Side-chain swaps in a minibinder against an Mrr domain protein

The target was a type IV restriction endonuclease Mrr domain-containing protein from Gammaproteobacteria, possibly a single domain of it. The site combined helical surfaces with neighbouring strands and loops, and the binder was an 82-residue minibinder. All structures, and all gains, losses and neutral effects, were computed rather than measured.

Target sequence: MLSNKVLDWMNKTGFPLEMKTALSFRKHSFDVYQSHCYKDYDSDKGREIDVLAIHIDQNSTGITDVSFVMECKASKKPWVVLKGEVLSDSYHRLNSFCIASDKGREAFVDKLMDHGLEHIRDYTETSKYAGYDFRQAMGGDHDPAYSAAVGVIKACLGYIQDRTHDLPDRLCYCFPVIVVDSPLFECSLNDSGELELQEVQRSCFNFSSYHPERVSTSVTVMTKTELDTFANDAEKIAVSIRKEFTERDKELFDKLRNRT

Starting binder: MSSSLSPYELELLEDGVEVFNFYSKHHDYVDDEDIIEGDKMITKIYDAIDNDKSNDEIRELLKEFLKHVYDVVFGFRRRRRR

Predicted starting complex, target first:
């Protein structure tokens, strides 16, 4: 009887969703950590990342970091990504699809200047379909969608700070992700000015945070049924990022080896 | 003494200016300091083109502008503390 009460309590938490998220990523080339603690640079307090997946590449120096930070939101209420007008094809070439370290951003712009992002261009172009906002439908007094987005972005920033503390030149590419266990929708206006609502398993939205640092990036959101598909795609993205920045990563590796 | 950006580099410049101007009109995304700095970078690029500066110099100005746009619109920056 006690075990049933404990199980009932567990099923009311986010831990089952965290466990499923971690399981999906462990099927691929990731080191996966649950409830990973990081330093909150604002408050000197520890803060937990629900699921952290760090990409492993046996064929690289291991210096470049590609990571997925996932916030798991267990709720019975549905979620909605608000879709707006896509400005132009040129707009999404500059659109960020992840949060990067300082040197990661420099490398990204340098490769863009060299006639595009050969290995990752298709992934960066998907951001043109990003919504402009993310909300929980039929919600109560709080906006858990906003707090989830802020939380996952803070976690990405804290993780990058930890990875660059002793190696400021490290290339880091950190992807903010929200995982939900209730229905997810996209909502837009059609040409007639009527709302269209479509249930989806994965979406993304652009989000800006001003606390404590200003960050603007695309955030991926998905249902738990999409986890296995997304983990596979995340591995492909990570491999492609490593291909894109192979020369820069090797330059850093050689620079470190030559310091005596 | 004649210099020019490639067609691709001109496209990047135009894309960057378009994105920057769009977001600078929506003050919720862009601080006044960032707008002023971005406008100065744009002016420097076009002045460099008009004065036939070297391709290397113009490319570096474009690179710095695109980094600024990336940081303002899509990247992250630490706020200045007082």
């Amino acid at each position: 009887m006690l075990s049933n009460k404990v199980l009932d309590w567990m099923n009311k938490t986010g831990f089952p969703l965290e466990m499923k998220t971690a399981l999906s990523f462990r099927k691929h080339s990731f080191d996966v950590y649950q409830s990973h603690c990081y330093k909150d640079y604002d408050s000197d307090k520890g803060r937990e990342i629900d699921v952290l997946a760090i990409h492993i590449d046996q064929n690289s120096t291991g210096i470049t970091d590609v990571s997925f930070v996932m916030e798991c939101k267990a709720s019975k209420k549905p979620w909605v990504v608000l879709k707006g007008e896509v400005l132009s094809d040129s707009y999404h070439r500059l659109n960020s699809f992840c949060i990067a370290s300082d040197k990661g951003r420099e490398a990204f712009v340098d490769k863009l200047m060299d006639h595009g992002l050969e290995h990752i261009r298709d992934y960066t172009e998907t951001s043109k379909y990003a919504g402009y906002d993310f909300r929980q439908a039929m919600g109560g007094d709080h906006d858990p969608a906003y707090s989830a987005a802020v939380g996952v972005i803070k976690a990405c920033l804290g993780y990058i700070q930890d990875r660059t503390h002793d190696l400021p030149d490290r290339l880091c590419y950190c992807f903010p992700v929200i995982v939900v266990d209730s229905p997810l929708f996209e909502c837009s206006l059609n040409d007639s000015g009527e709302l269209e609502l479509q249930e989806v398993q994965r979406s993304c939205f652009n989000f800006s945070s001003y606390h404590p640092e200003r960050v603007s990036t695309s955030v991926t959101v998905m249902t738990k049924t999409e986890l296995d598909t997304f983990a596979n795609d995340a591995e492909k993205i990570a491999v492609s990022i490593r291909k894109e920045f192979t020369e820069r990563d090797k330059e850093l590796f050689d620079k470190l080896r030559n310091r005596t | 003494m004649s210099s020019s950006l490639s067609p691709y580099e001109l496209e990047l410049l135009e894309d960057g200016v378009e994105v920057f101007n769009f977001y600078s009109k929506h003050h919720d995304y862009v601080d006044d300091e960032d707008i002023i700095e971005g406008d100065k970078m744009i002016t420097k690029i076009y002045d460099a083109i008009d004065n036939d500066k070297s391709n290397d110099e113009i490319r570096e100005l474009l690179k710095e502008f695109l980094k600024h746009v990336y940081d303002v619109v899509f990247g992250f920056r630490r706020r200045r503390r007082r």

The binder initially met the target through helix 1, helix 3, a loop around Tyr29 and its C-terminal tail. Below, swaps always refer to the binder, and residues numbered above 82 belong to the target. Each candidate was built on the best design so far and compared with it.

With Leu12 to Phe and Arg59 to Met, predicted affinity was lower. In helix 1, Leu12 had rested against target Leu112 and Met113, while Arg59 in helix 3 had formed a salt bridge with Asp114. The candidate could not be placed reliably, so crowding by the ring and loss of the charge pair both remained possible causes.

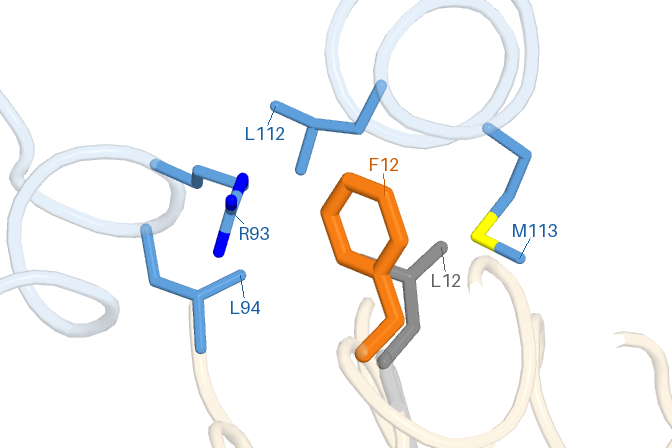
Leu12 to Phe near target Leu112 and Met113, with the old side chain gray, the new one orange and target residues blue. Dashes in these pictures mark polar contacts in a single prediction; the discussion ignores those that don't recur across predictions.

Tyr23 to His, Arg79 to Ile and Arg81 to Asn left the modelled binder about as sticky as before. His23, also a polar ring, preserved the hydrogen bond and contact from helix 1 to target Tyr91. In the tail, Ile79 lost the arginine's hold on Tyr210, and position 81 made no lasting contact in either form. The swaps were not kept.

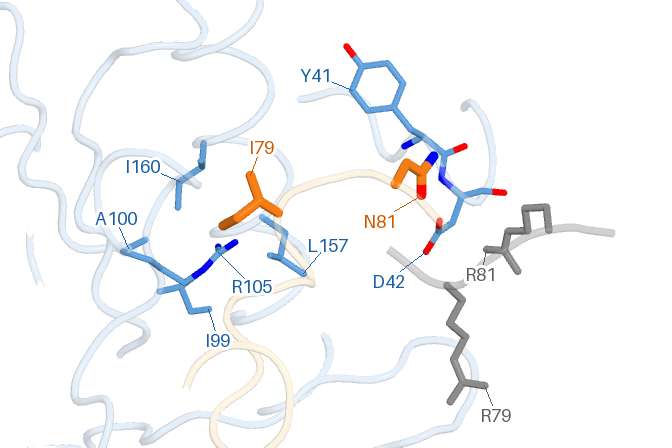
Arg79 to Ile and Arg81 to Asn with target Ile99, Arg105 and Leu157, the old binder laid onto the new pose.

Next to the best design so far, a candidate with Tyr23 to Arg and Tyr70 to Arg was predicted to bind worse. Tyr23 had engaged target Tyr91, and Tyr70 in helix 3 had lain against Ser96, Arg105 and Phe108. Flexible cations may have been poor substitutes for these rings, but no dependable pose emerged.

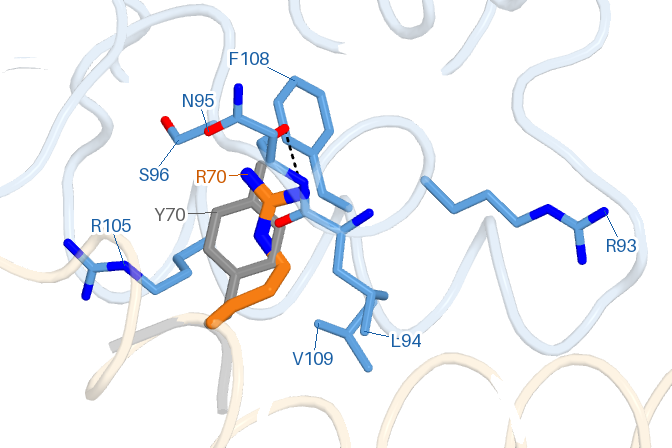
Tyr70 to Arg near target Ser96, Arg105 and Phe108.

Val19 to Thr, Phe74 to Gln and Arg77 to Tyr were flagged for a large predicted affinity loss. Val19 in helix 1 and Phe74 in helix 3 had both touched target Tyr91 and Leu94, and the backbone of tail residue Arg77 had bonded to that of Arg214. The new arrangement was uncertain, and no single swap could be blamed.

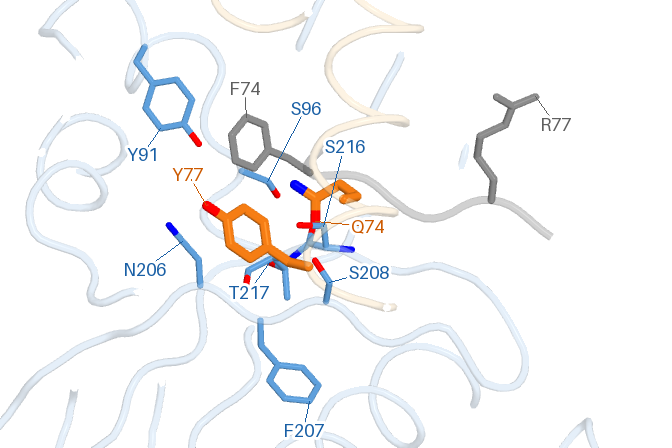
Phe74 to Gln and Arg77 to Tyr near target Tyr91 and Ser216, laid onto the earlier design's pose.

Against the target, a candidate with Tyr29 to Phe and Lys63 to Arg performed better in the prediction and became the best design so far. The loop ring moved from target Ser208 to Tyr210 and Arg214, keeping its backbone hydrogen bond to Arg214. Arg63 in helix 3 maintained the salt bridge with Asp110. A less polar ring may have suited its new neighbours, although the two swaps were not separated.

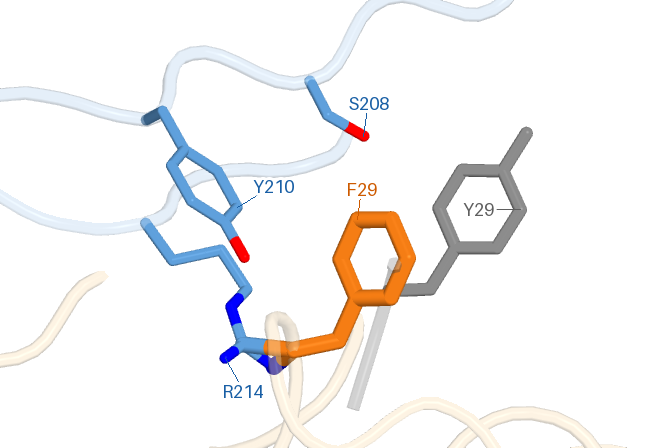
Tyr29 to Phe beside target Ser208, Tyr210 and Arg214.

Arg78 to Met hurt predicted binding. This tail arginine had no persistent partner, whereas methionine reached target Gln161. The added contact did not explain the decline, though the positive charge might have been useful at longer range.

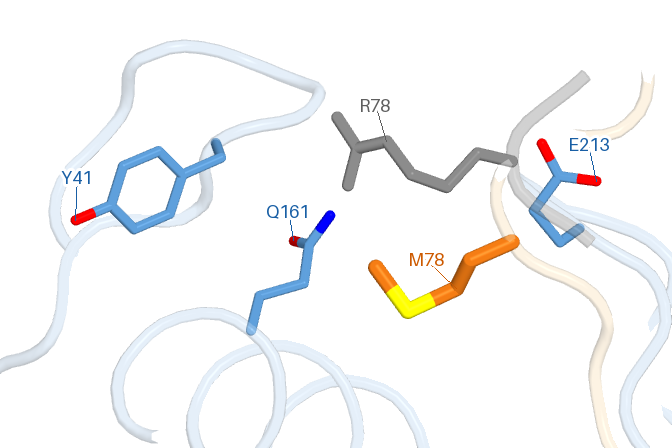
Arg78 to Met near target Gln161 and Glu213.

With Tyr70 to Arg alone, computed affinity was far lower. Like the tyrosine in the best design so far, arginine bonded to the backbone of target Leu94 and touched Leu94, Phe108 and Val109. Since the partners were unchanged, the likely cost was placing a charge in a hydrophobic patch close to Arg105.

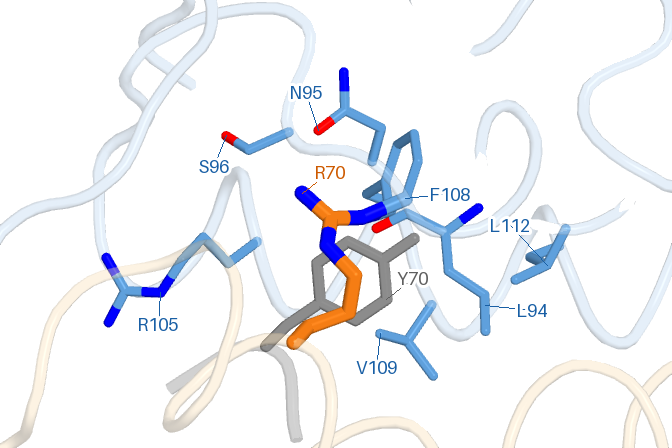
Tyr70 to Arg among target Leu94, Arg105, Phe108 and Val109.

Phe29 to Leu and Arg77 to Glu made the modelled binder far less sticky. Phe29 had lain against target Tyr210 and Arg214, and Arg77 had only grazed Glu213 and Arg214. Losing the ring or bringing an acid near Glu213 could have been responsible, but the pose was too uncertain to tell.

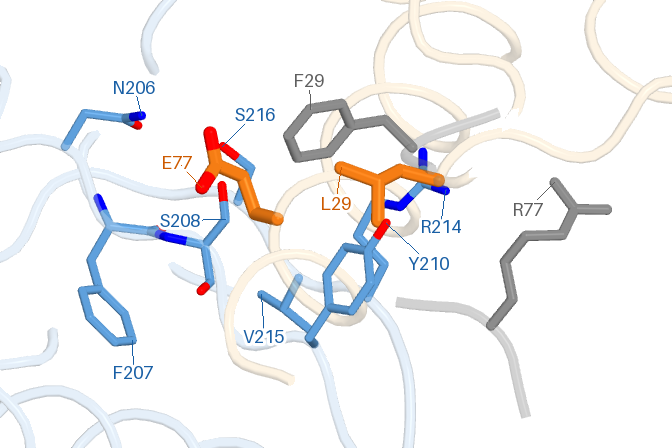
Phe29 to Leu and Arg77 to Glu near target Tyr210 and Arg214, laid onto the earlier design's pose.

A candidate with Tyr23 to Ile, Phe29 to Trp and Arg78 to Ile was expected to bind worse than the best design so far. Trp29 retained both of the ring's neighbours and hydrogen-bonded to target Tyr210, while Ile78 reached Glu213. Ile23, however, lost Tyr91, which together with the missing tail charge may have outweighed those additions.

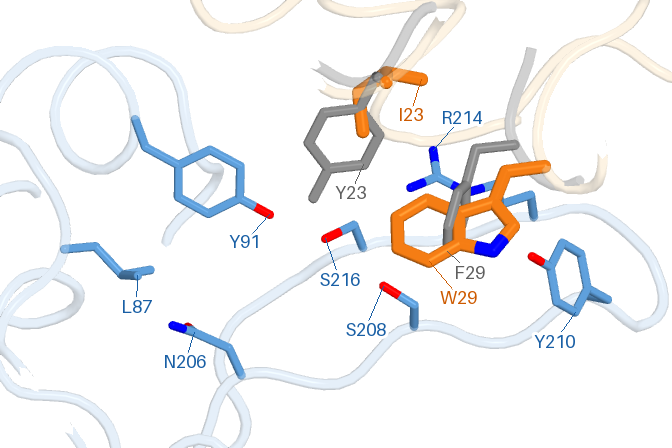
Phe29 to Trp and Tyr23 to Ile near target Tyr91, Tyr210 and Arg214.

Val19 to Met, Arg63 to Ser and Asp71 to Glu raised a flag for a predicted affinity loss. Valine had fitted against target Ser90 and Tyr91, but methionine only brushed Tyr91. Ser63 touched Met113 and gave up the Asp110 salt bridge. Glu71 in helix 3 still paired with Arg105 but approached the like charge of Asp102. Any of these could have contributed.

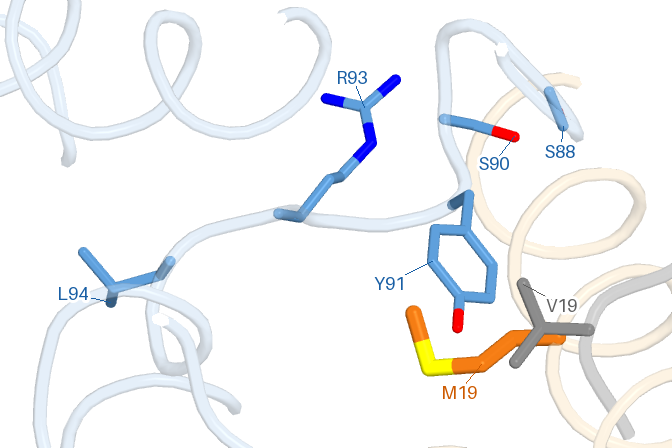
Val19 to Met near target Ser90, Tyr91 and Leu94.

A candidate with Leu62 to Trp and Arg78 to Trp performed far worse in the model. Position 62 in helix 3 touched target Met113 before and after, and Trp78 scarcely reached Glu213. The extra bulk added little contact, but the size of the drop was unexplained.

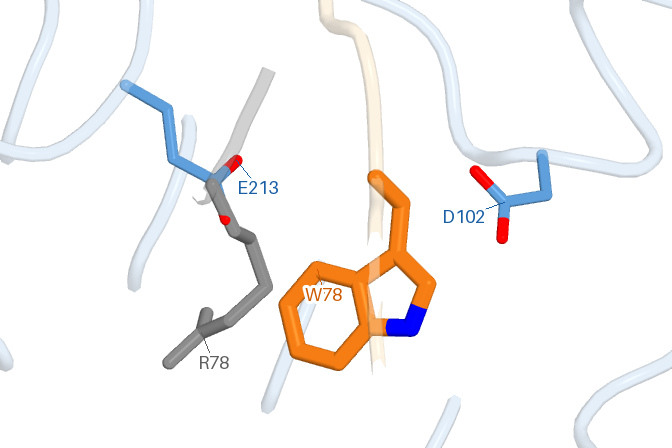
Arg78 to Trp near target Asp102 and Glu213, the old binder laid onto the new pose.

Tyr23 to Leu, Leu66 to Tyr and Phe74 to Tyr greatly harmed predicted binding. Leu23 nearly lost target Tyr91. Tyr66 in helix 3 extended beyond Met113 to Leu94 and Leu112, while Tyr74 left Tyr91, Leu94 and Asn95 for Ser96, Cys98 and Arg105. Tyr70 also lost its hydrogen bond to Leu94, suggesting that the larger side chains disturbed the helix's fit.

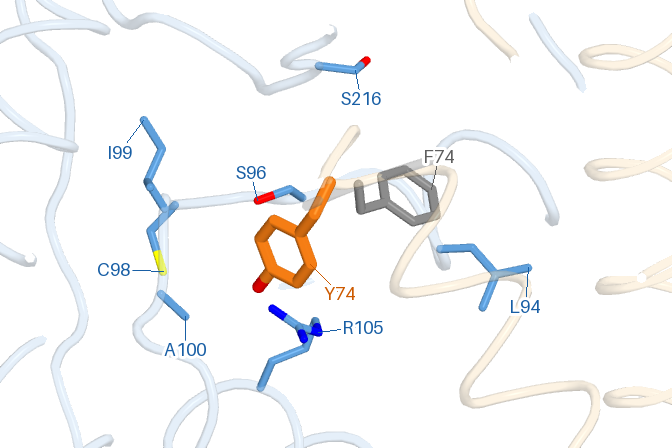
Phe74 to Tyr among target Leu94, Ser96, Cys98 and Arg105.

With Asp28 to Glu, Phe76 to Asn and Arg80 to Lys, predicted affinity was lower. The loop's backbone hydrogen bonds from position 28 to target Tyr210 and Arg214 disappeared. In the tail, Phe76 had covered Leu157 and Val215, whereas Asn76 kept Leu157 and bonded to Glu213, probably a poor trade on a nonpolar surface. Position 80 remained unengaged.

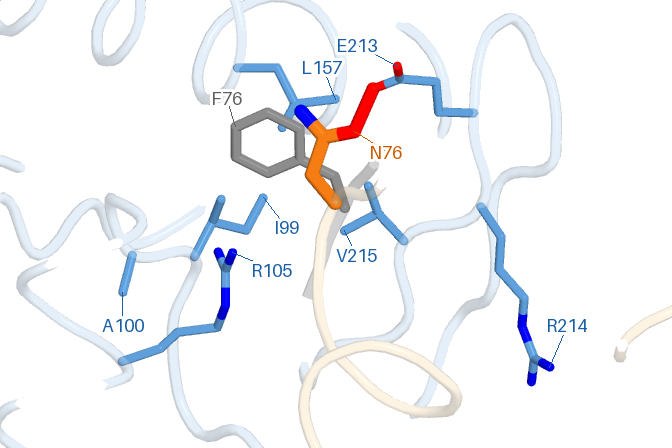
Phe76 to Asn near target Leu157, Glu213 and Val215.

Gly16 to Met and Gly75 to Asp rendered the binder far less sticky in the calculation. Gly16 in helix 1 had skimmed target Leu94, and methionine found no stable partner. Gly75, at the start of the tail, had lain lightly against Arg105 and residues 214 to 216. Asp75 paired with Arg105 but neared Asp102. The pose shifted and helix 1 lost contacts with Arg93, Leu94 and Met113, suggesting that at least one glycine site lacked room.

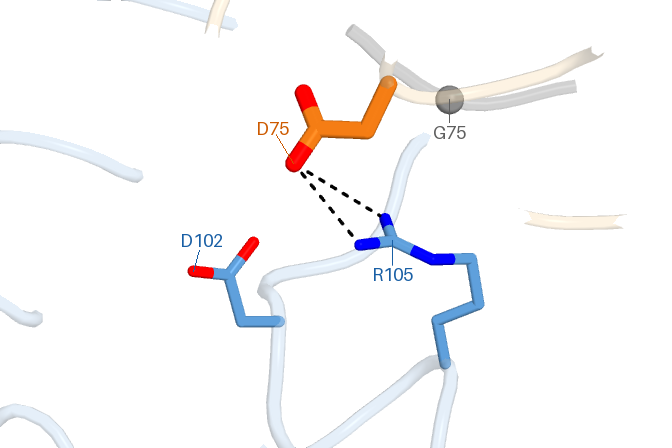
Gly75 to Asp near target Asp102 and Arg105.

Next to the best design so far, a candidate with Asp15 to Glu, His27 to Asn and Phe74 to Gln was predicted to bind better, and it was carried forward. Glu15 in helix 1 kept the salt bridge with target Arg93 but lost contact with Ser90 and Leu94. In the loop, Asn27 gave up a faint touch on Arg214. Gln74 left the phenylalanine's site for Arg105, and Tyr23 gained a hydrogen bond to Ser216. No swap could be credited alone, and the earlier loss involving Gln74 suggested that its effect depended on context or was masked by the accompanying swaps.

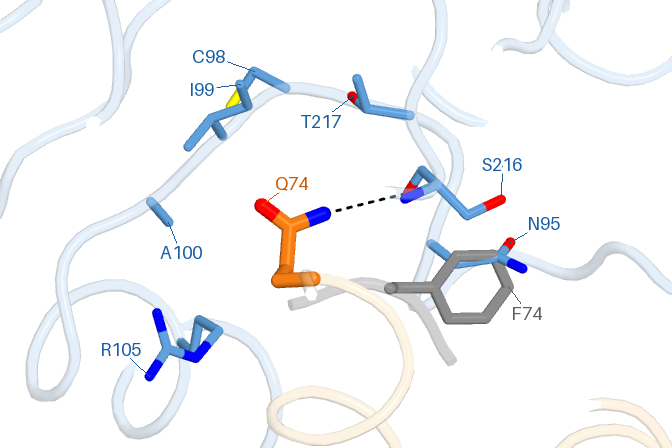
Phe74 to Gln near target Asn95, Cys98, Ala100 and Arg105.

Gly75 to Glu was flagged for a large predicted affinity loss. Glycine had formed a backbone-to-backbone hydrogen bond with target Arg214, and the candidate had no trustworthy placement. As with Asp75, an acidic side chain may have crowded this close approach or restricted the backbone.

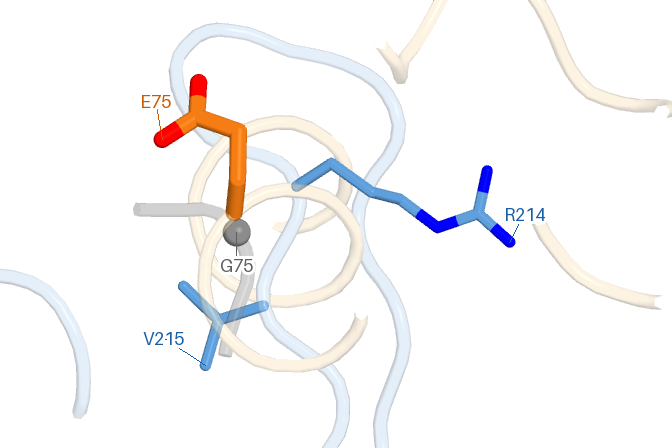
Gly75 to Glu near target Arg214 and Val215, laid onto the earlier design's pose.

Tyr70 to Phe performed better against the target in the prediction and was kept. Both rings touched target Leu94, Arg105 and Phe108. By this stage the tyrosine no longer hydrogen-bonded to Leu94, so removing its hydroxyl plausibly avoided burying an unpaired polar group. Elsewhere, Phe22 reached Tyr91, Tyr23 bonded to Asn95 and Asp31 paired with Arg214.

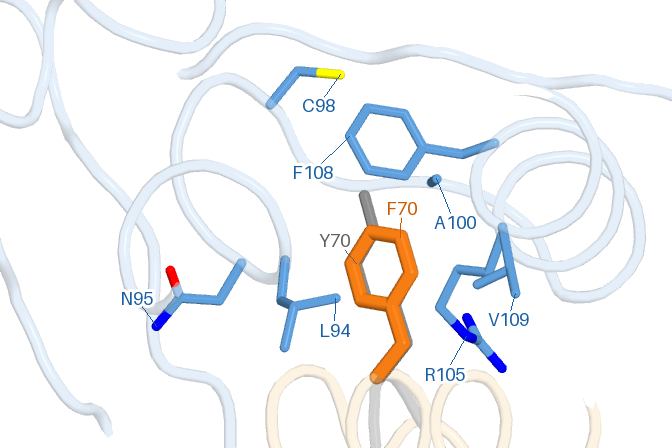
Tyr70 to Phe among target Leu94, Arg105 and Phe108.

This candidate was the overall best, with a confidently modelled interface and far better predicted binding than the start. It carried Asp15 to Glu, His27 to Asn, Tyr29 to Phe, Lys63 to Arg, Tyr70 to Phe and Phe74 to Gln.

Final binder: MSSSLSPYELELLEEGVEVFNFYSKHNDFVDDEDIIEGDKMITKIYDAIDNDKSNDEIRELLREFLKHVFDVVQGFRRRRRR

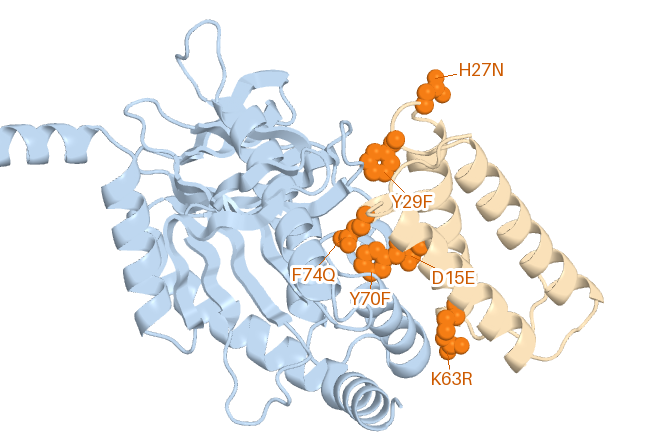
The final complex, with the target pale blue, the binder pale orange and side chains that differ from the start as orange spheres.

Overall, the predictions favored a hydrophobic centre with matched charges around it. The clearest preferences, from single swaps, were an uncharged ring at binder position 70, ideally Phe, against target Leu94 and Phe108, glycine over an acid at 75, and Arg over Met at 78. Combined swaps more tentatively supported Leu12, Leu62 and Leu66 around Met113, Val19 and a polar ring at 23 beside Tyr91, Phe29 against Tyr210, and Phe76 on Leu157. In the final model, Gln74 bonded to the backbone of target Cys98 and Ala100, while binder Glu15, Asp31, Arg63 and Asp71 paired with Arg93, Arg214, Asp110 and Arg105, respectively. The predictions disfavored charge at 70, acids at 75 and, less certainly, aliphatic residues at 23 or added bulk against Met113, even where a swap created new contacts.